# An antibody Fv against immunity protein 35

The surface covered by this antibody Fv comprised several β-strands, a short helix and adjoining loops of its target, immunity protein 35 of a polymorphic toxin system from Pseudonocardiaceae. All structures and binding changes described here were computed, not measured.

Target sequence: MTDEEREWVAEEAPRMFAVVERDPEFQVAAWGLAFEDSAQVVSEDGTVRMNLQGPESCLHLFRGSELMWLDDVPHVPAACLPDHQVRPG

Starting design: VH: QVQLVQSGAEVKKPGSSVKVSCKASGGSIRNHAHSWVRQAPGQGLEWMGWIAGLYGAFNYAQKFQGRVIITADESSNTAYMELNSLKSEDTAVYYCAKLASDYEGGDVDISDTYIDIWGQGTMVTVSS VL: DIVLTQTPLSLPVSLGDQASISCRSSQSVVSSHGDDMLHWYLQKPGQSPKLLIYKASNRYSGVPDRFSGSGSGTDFTLKISRVEAEDLGVYFCSQINRYGQITFGAGTKLELK

Computed backbone of the complex, before any changes:
């Protein structure tokens, strides 16, 4: 896997977001990947999968929630790579 | 008041598919979320999945993942449940059921809802 | 996976009796909005289920006041103060989790002695 291949894949990656709720306390309700015409959303623990028309649909399905776009939040994975890929092992 | 009217009873062979319709009246399916629930003869209730057509959103119970397809057609005001690769243990009454909205705006908050209205049920018999 | 356990599974009564049905959940059914997401349905013979009580204690429109629901968290009770013939059938408790997944109790058959 070349550095150029990794960079290209990272640039093509769908945007990742969290669906967050603040009341009664701050928590993540779901995780999401945004595609051009859809969103793939999973429950916080990964056991439930939902296909949505778009990320904004979460705001209706989880009333009072907000979207947190994770490409706006610094992330340093244990492998020290700034991408959204799941680390092996 | 919203009413849900389902398609008629069906007799199917193992390995085939069934598609049950659920027509809404007294309201637009666009603003509803629907669950599908089945009941084998003499047994309890088993949830199959939900759809919220306005949001293009759906979710299936793990047991039916890969066999069930739940859709909604706004133009006909009708929801559908298709179950593929039928087995004899799929013999049941299949219900469509509307999820309630308790808050202003009429949208369904899937995290804070309940079934308020049931269709009359559709008997599907799978026999060789 | 939330499991709902109903007791008793069969409840023989005489008309005019008080009846009490329990539903216990394996986990809290309190929503992020503070509601107890536990609901009660009655299925009369040959009919679809009908909503009686939503969110633990709220009677649905048209449900007589002899039906009441109580409880919170994991322990819930449906009471019928004076059983009438039209109340006979199978009672189910149900919950919907934050992702719209539904589970049902096994049912309690309310029947004449």
């Amino acid at each position: 896997m070349t550095d150029e291949e990794r960079e290209w894949v990272a640039e093509e990656a769908p945007r990742m977001f969290a669906v967050v709720e603040r009341d009664p306390e701050f928590q993540v309700a779901a995780w999401g990947l945004a595609f051009e015409d859809s969103a793939q959303v999973v429950s916080e623990d990964g056991t439930v999968r939902m296909n949505l028309q778009g990320p904004e649909s979460c705001l209706h399905l989880f009333r009072g929630s907000e979207l947190m776009w994770l490409d706006d939040v610094p992330h340093v994975p244990a492998a020290c790579l700034p991408d959204h890929q799941v680390r092996p092992g | 008041q919203v009413q849900l009217v389902q398609s008629g009873a069906e007799v199917k062979k193992p390995g085939s598919s069934v598609k049950v319709s659920c027509k809404a009246s007294g309201g637009s399916i666009r603003n509803h979320a629907h669950s599908w629930v089945r009941q084998a003869p003499g047994q309890g209730l088993e949830w199959m999945g939900w759809i919220a057509g306005l949001y293009g959103a759906f979710n299936y119970a793990q047991k039916f993942q890969g066999r069930v397809i739940i859709t909604a057609d706004e133009s006909s005001n009708t929801a559908y449940m298709e179950l593929n690769s039928l087995k004899s243990e799929d013999t049941a009454v299949y219900y469509c059921a509307k999820l309630a909205s308790d808050y202003e705006g009429g949208d369904v908050d899937i995290s804070d809802t309940y079934i308020d209205i049931w269709g009359q049920g559709t008997m599907v018999t799978v026999s060789s | 996976d939330i499991v709902l356990t109903q007791t008793p599974l069969s409840l023989p009564v005489s008309l005019g009796d008080q009846a009490s049905i329990s539903c216990r959940s394996s986990q809290s059914v309190v929503s992020s909005h503070g509601d107890d997401m536990l609901h009660w349905y009655l299925q009369k013979p040959g009919q679809s289920p009908k909503l009686l009580i939503y969110k633990a204690s709220n009677r649905y429109s048209g449900v007589p006041d002899r039906f009441s629901g109580s409880g919170s968290g994991t322990d819930f009770t449906l009471k019928i103060s004076r059983v009438e013939a039209e109340d006979l059938g199978v009672y189910f408790c149900s919950q919907i989790n934050r992702y719209g997944q539904i589970t049902f109790g096994a049912g309690t058959k309310l029947e004449l002695k």

Numbering runs sequentially along each chain, without an antibody scheme. Heavy-chain CDR-H2 followed the target from Arg49 to Gln53 and reached the helix, while CDR-H3 covered His60 to Arg63. Light-chain CDR-L3 lay against target Ala29, Ser43, Val48 and Phe62. Each candidate was built on and compared with the reference, the best design up to that point.

## 1. Heavy-chain A57P/Y103H/V108T with light-chain Y99F

In the prediction, these mutations seemed to hurt binding. Light-chain Tyr99 had hydrogen-bonded to the backbone of target Ala29 and Glu44, which phenylalanine's side chain cannot do. Heavy-chain Tyr103 had rested against target Arg63, whereas Ala57 and Val108 were peripheral. The candidate could not be placed reliably, and no single mutation could be blamed.

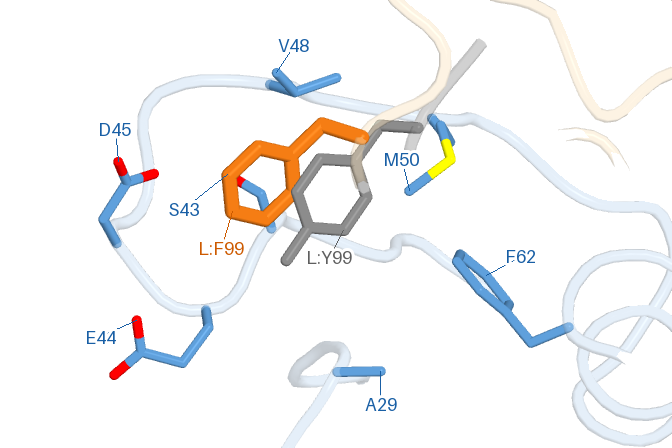
Light-chain Y99F is overlaid on the reference pose, with the old side chain gray, the new one orange and target residues, including Ala29 and Glu44, blue. In every panel, a dashed line is a polar contact in that particular model; the text counts only contacts that most of the models share.

## 2. Heavy-chain D107R/I110E with light-chain R98K/Y99L

This set lowered predicted affinity. Heavy-chain Asp107 had hydrogen-bonded to target His60, and heavy-chain Ile110 had lain against Leu61. The mutations reversed a charge and added another at a hydrophobic contact. They also altered light-chain Arg98, the salt-bridge partner of target Glu21, and removed the Tyr99 ring. The resulting geometry was uncertain.

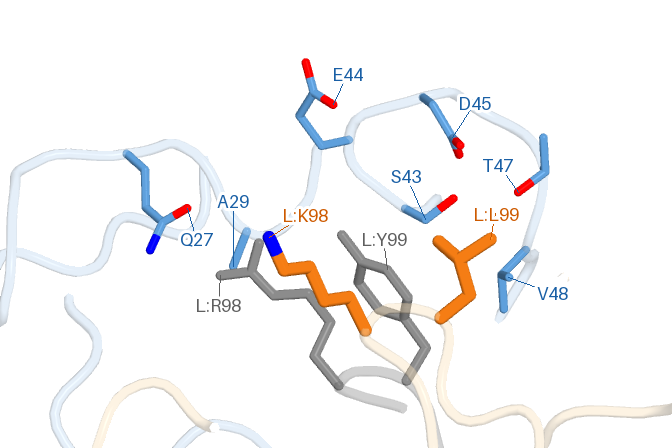
Light-chain R98K/Y99L is overlaid on the reference pose near target Ala29, Ser43 and Val48.

## 3. Heavy-chain Y103S/S111N with light-chain R98K/Q101G

Per the model, this combination probably impaired recognition. Heavy-chain Tyr103 and Ser111 had contacted target Arg63 and Phe62, respectively, and light-chain Arg98 and Gln101 had met Glu21 and Val48. Shortening Tyr103 and Gln101 may have cost packing, but no dependable structure emerged to confirm it.

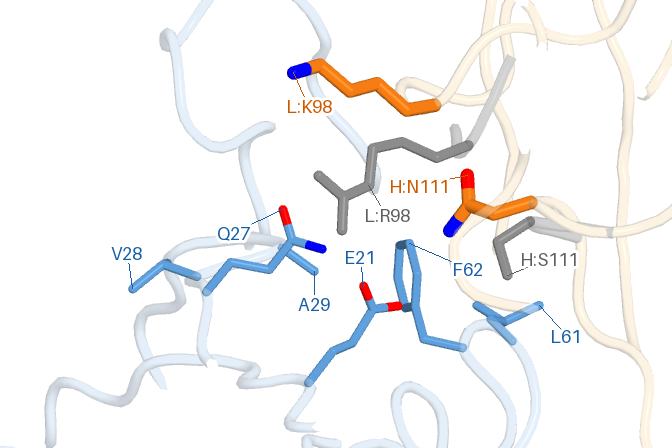
Light-chain R98K and heavy-chain S111N are overlaid on the reference pose near target Glu21, Leu61 and Phe62.

## 4. Heavy-chain Y55D/F58I with light-chain R98H/Y99R

Swapping in these residues was predicted to leave a weaker binder. Heavy-chain Tyr55 had covered the target helix, and Phe58 had leaned on target Asn51. Charges replacing both tyrosines plausibly suited their largely nonpolar surroundings poorly, and histidine is an unreliable partner for target Glu21. The new contacts could not be established.

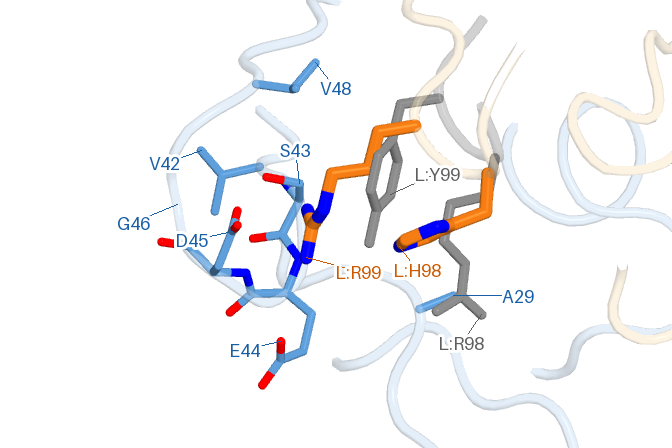
Light-chain R98H/Y99R is overlaid on the reference pose near target Ala29, Glu44 and Val48.

## 5. Heavy-chain D112E

D112E seemed not to matter for modelled binding and was not kept. Neither aspartate nor the longer glutamate made lasting contact with the target.

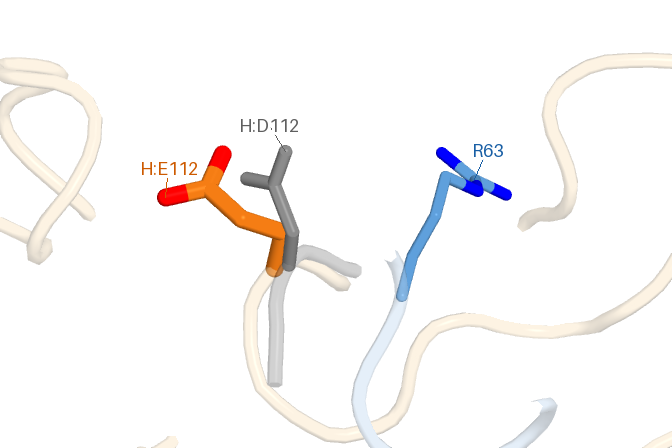
Heavy-chain D112E is shown with target Arg63.

## 6. Light-chain H33F

H33F kept predicted affinity about the same and was set aside. The CDR-L1 histidine had only grazed target Arg63, so there was perhaps little to lose. The phenylalanine's placement was uncertain.

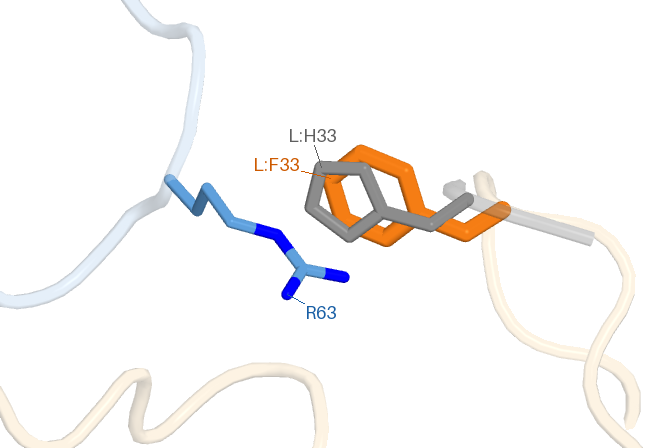
Light-chain H33F is shown with target Arg63.

## 7. Heavy-chain A57I

According to the model, A57I probably left recognition intact. Alanine had brushed target Asn51, Leu52 and Leu61. The larger isoleucine could not be positioned with confidence, and alanine stayed.

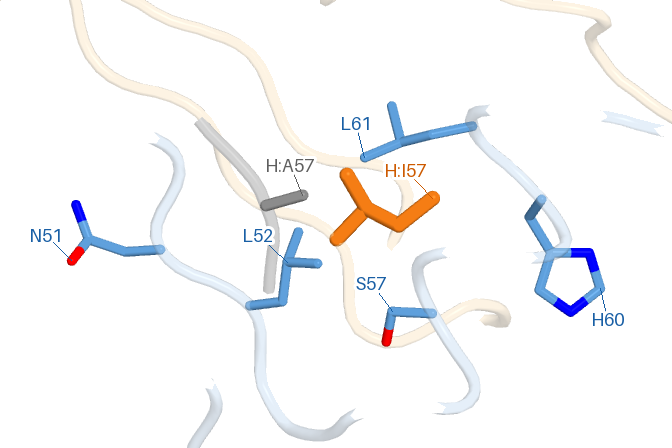
Heavy-chain A57I appears beside target Asn51, Leu52 and Leu61.

## 8. Heavy-chain L54W/F58K/D109S with light-chain Y99L

These mutations were expected to yield a weaker binder. Heavy-chain Leu54 had scarcely reached target Gln53, but Asp109 had formed a salt bridge with target Arg63. That charge disappeared along with the rings of heavy-chain Phe58 and light-chain Tyr99. Their effects could not be separated, and the binding mode was unresolved.

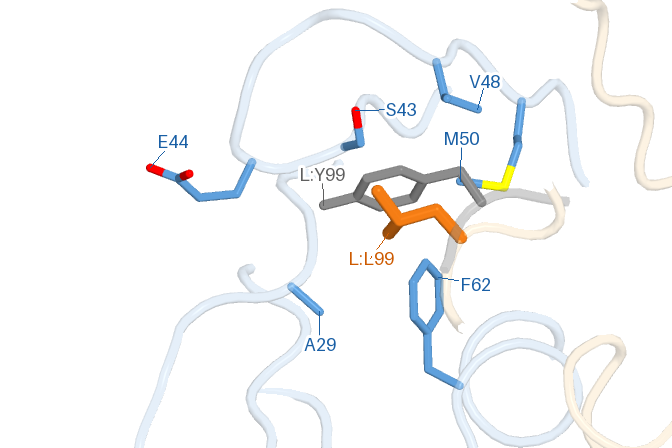
Light-chain Y99L appears among target Ala29, Val48, Met50 and Phe62.

## 9. Heavy-chain F58K

F58K alone seemed to hurt predicted binding. Phe58 had both paired with the backbone of target Asn51 and packed against that residue. Lysine retains the same backbone groups, so the lost ring or added charge was the likelier cause, although the candidate's pose was unreliable.

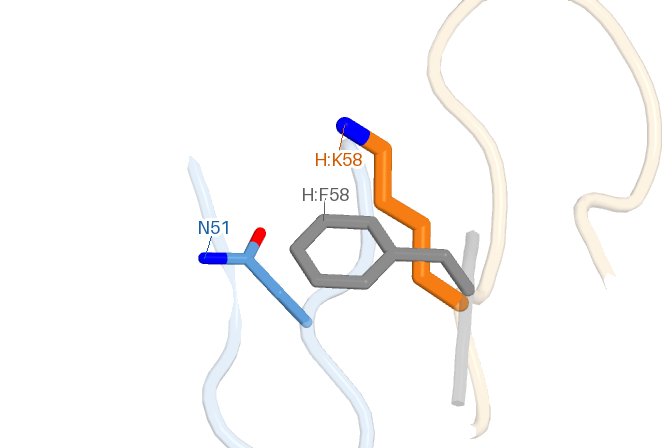
Heavy-chain F58K is overlaid on the reference pose beside target Asn51.

## 10. Heavy-chain N59S

N59S raised predicted affinity and gave a new reference. Like asparagine, serine hydrogen-bonded to the backbone of target Arg49, but it also settled against Met50. The shorter side chain may have allowed a closer fit to the strand while preserving the polar contact.

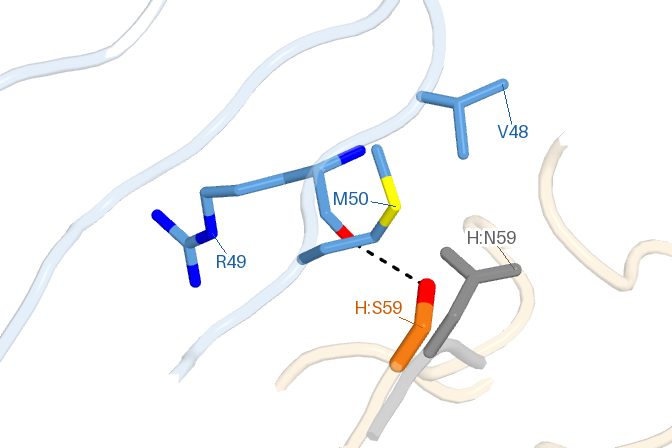
Heavy-chain N59S is shown with target Val48, Arg49 and Met50.

## 11. Light-chain Y99W

Per the model, Y99W probably enhanced recognition, and it was carried forward with heavy-chain N59S. Tryptophan gave up tyrosine's hydrogen bonds to the target backbone, retained packing against Ala29, Ser43, Val48, Met50 and Phe62, and additionally reached Ala30. A broad aromatic face apparently suited this patch better than a hydroxyl-bearing ring.

Elsewhere, target Arg63 exchanged its contacts with heavy-chain Tyr103 for a salt bridge to heavy-chain Asp102, and light-chain Arg98 ceased packing against target Ala29.

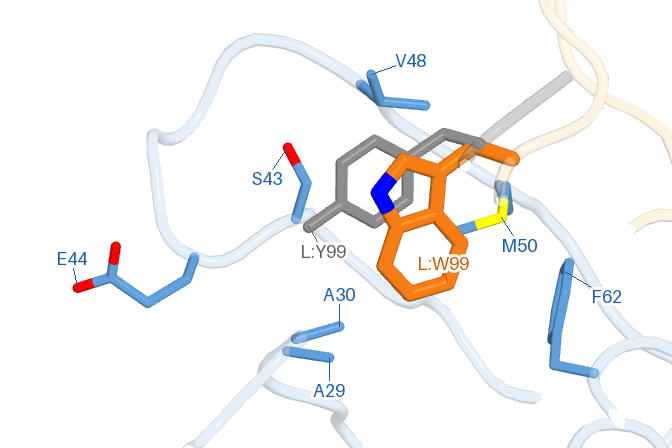
Light-chain Y99W appears among target Ala29, Ala30, Val48, Met50 and Phe62.

## 12. Heavy-chain D112E

Swapping D112E into the updated reference was predicted to leave an equally good binder. Again neither acid engaged the target steadily, and the reference stood.

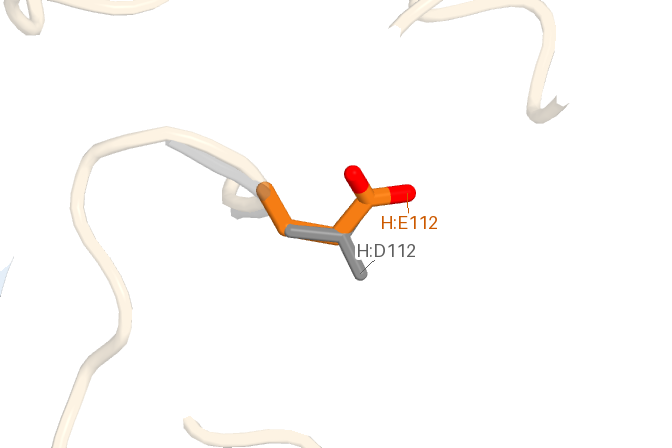
Heavy-chain D112E is shown with no target residue near enough to draw.

## 13. Heavy-chain G53L/D109F/S111G/D112E

Together, these mutations seemed to help modelled binding, and all entered the reference. Asp109 had touched target Arg63 and hydrogen-bonded to its backbone, whereas Phe109 spread across target His60, Leu61, Phe62 and Arg63. Glu112 now formed the salt bridge to Arg63 in place of heavy-chain Asp102. Gly111 lost serine's backbone bond to target Leu61 and its packing against Phe62, while heavy-chain position 53 remained without steady contact.

Heavy-chain Gly56 and Val108 gained backbone bonds to target Gln53 and His60, respectively, and light-chain His33 hydrogen-bonded to Arg63. Heavy-chain Trp50 and Ile110 lost some packing. CDR-H3 may have resettled in a way that made glutamate useful, but no mutation could be credited individually.

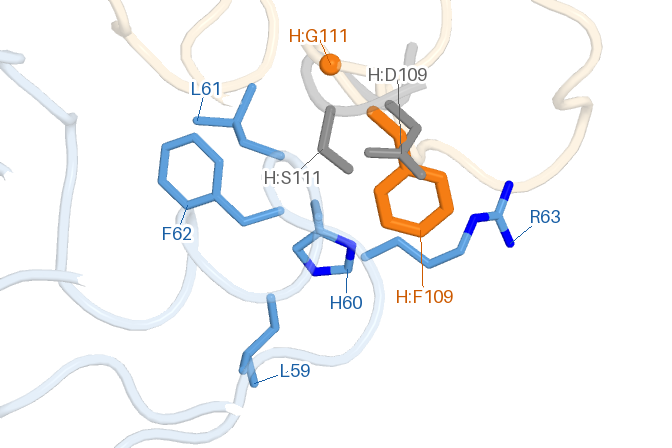
Heavy-chain D109F/S111G is shown with target His60, Leu61, Phe62 and Arg63.

## 14. Heavy-chain Y55V

Y55V left computed affinity essentially unchanged and was not adopted. Valine kept the hydrogen bond to target Ser57 and the packing against His60 and Leu61, but lost the Gln53 backbone bond and Ser57 packing. Among other shifts, heavy-chain Ala57 and Ile110 closed onto target Leu61, perhaps compensating.

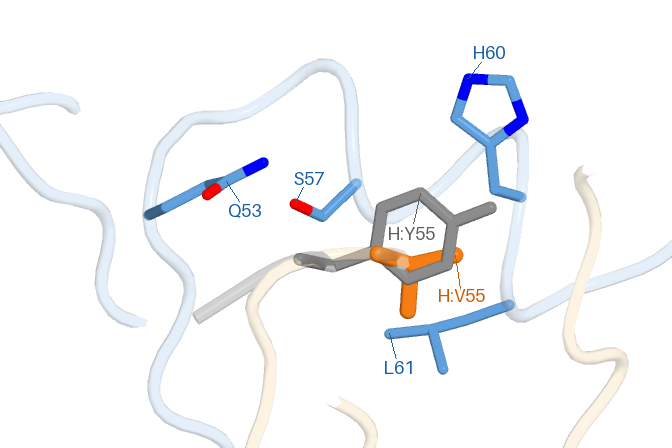
Heavy-chain Y55V appears beside target Gln53, Ser57, His60 and Leu61.

## 15. Heavy-chain Y55K/F58L/I110R with light-chain R98S

The model indicated that this set probably impaired recognition severely. It put positive charges where the heavy chain had met target Leu61 and Phe62, removed the ring beside Asn51, and eliminated the salt-bridge partner of Glu21. Any of these could have contributed, and no trustworthy pose was obtained.

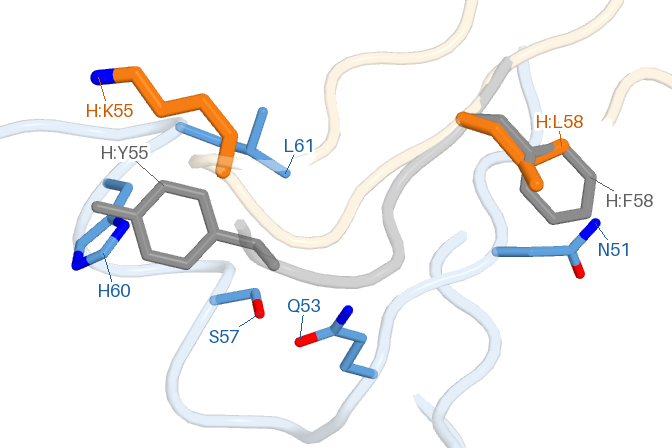
Heavy-chain Y55K/F58L is shown with target Asn51, Ser57, His60 and Leu61.

## The resulting design and the target's preferences

Candidate 13 was the best overall, with a confidently modelled interface and far better predicted binding than the start. It carried heavy-chain G53L/N59S/D109F/S111G/D112E and light-chain Y99W.

Final design: VH: QVQLVQSGAEVKKPGSSVKVSCKASGGSIRNHAHSWVRQAPGQGLEWMGWIALLYGAFSYAQKFQGRVIITADESSNTAYMELNSLKSEDTAVYYCAKLASDYEGGDVFIGETYIDIWGQGTMVTVSS VL: DIVLTQTPLSLPVSLGDQASISCRSSQSVVSSHGDDMLHWYLQKPGQSPKLLIYKASNRYSGVPDRFSGSGSGTDFTLKISRVEAEDLGVYFCSQINRWGQITFGAGTKLELK

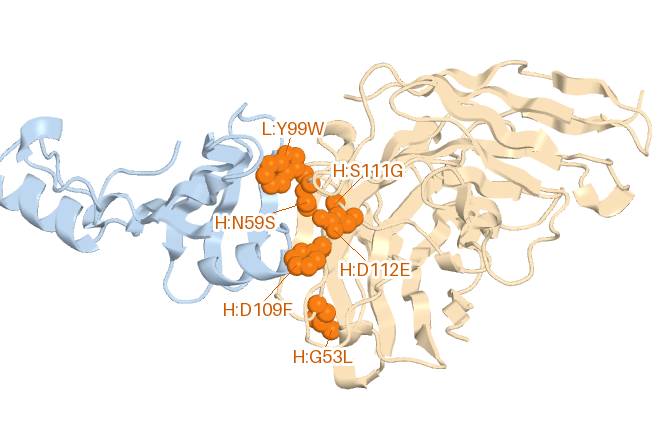
The final complex is shown with the target pale blue, the binder pale orange and the side chains that differ from the start as orange spheres.

The predictions favored backbone pairing supported by nonpolar packing. The clearest preferences were tryptophan at light-chain 99, over the target's Ala29, Val48 and Phe62 patch, and a small hydrogen-bonding serine at heavy-chain 59, beside target Arg49 and Met50. Phenylalanine was favored over lysine at heavy-chain 58, while heavy-chain 55 accepted tyrosine or valine. Along target His60 to Arg63, the favored arrangement combined aromatic Phe109, aliphatic Ile110 and acidic Glu112 in the heavy chain, though only as a package.

On the weaker evidence of combined mutations, the predictions also favored keeping light-chain Arg98 opposite target Glu21, and avoiding both charges at heavy-chain 55 and 110 and nonaromatic residues at light-chain 99.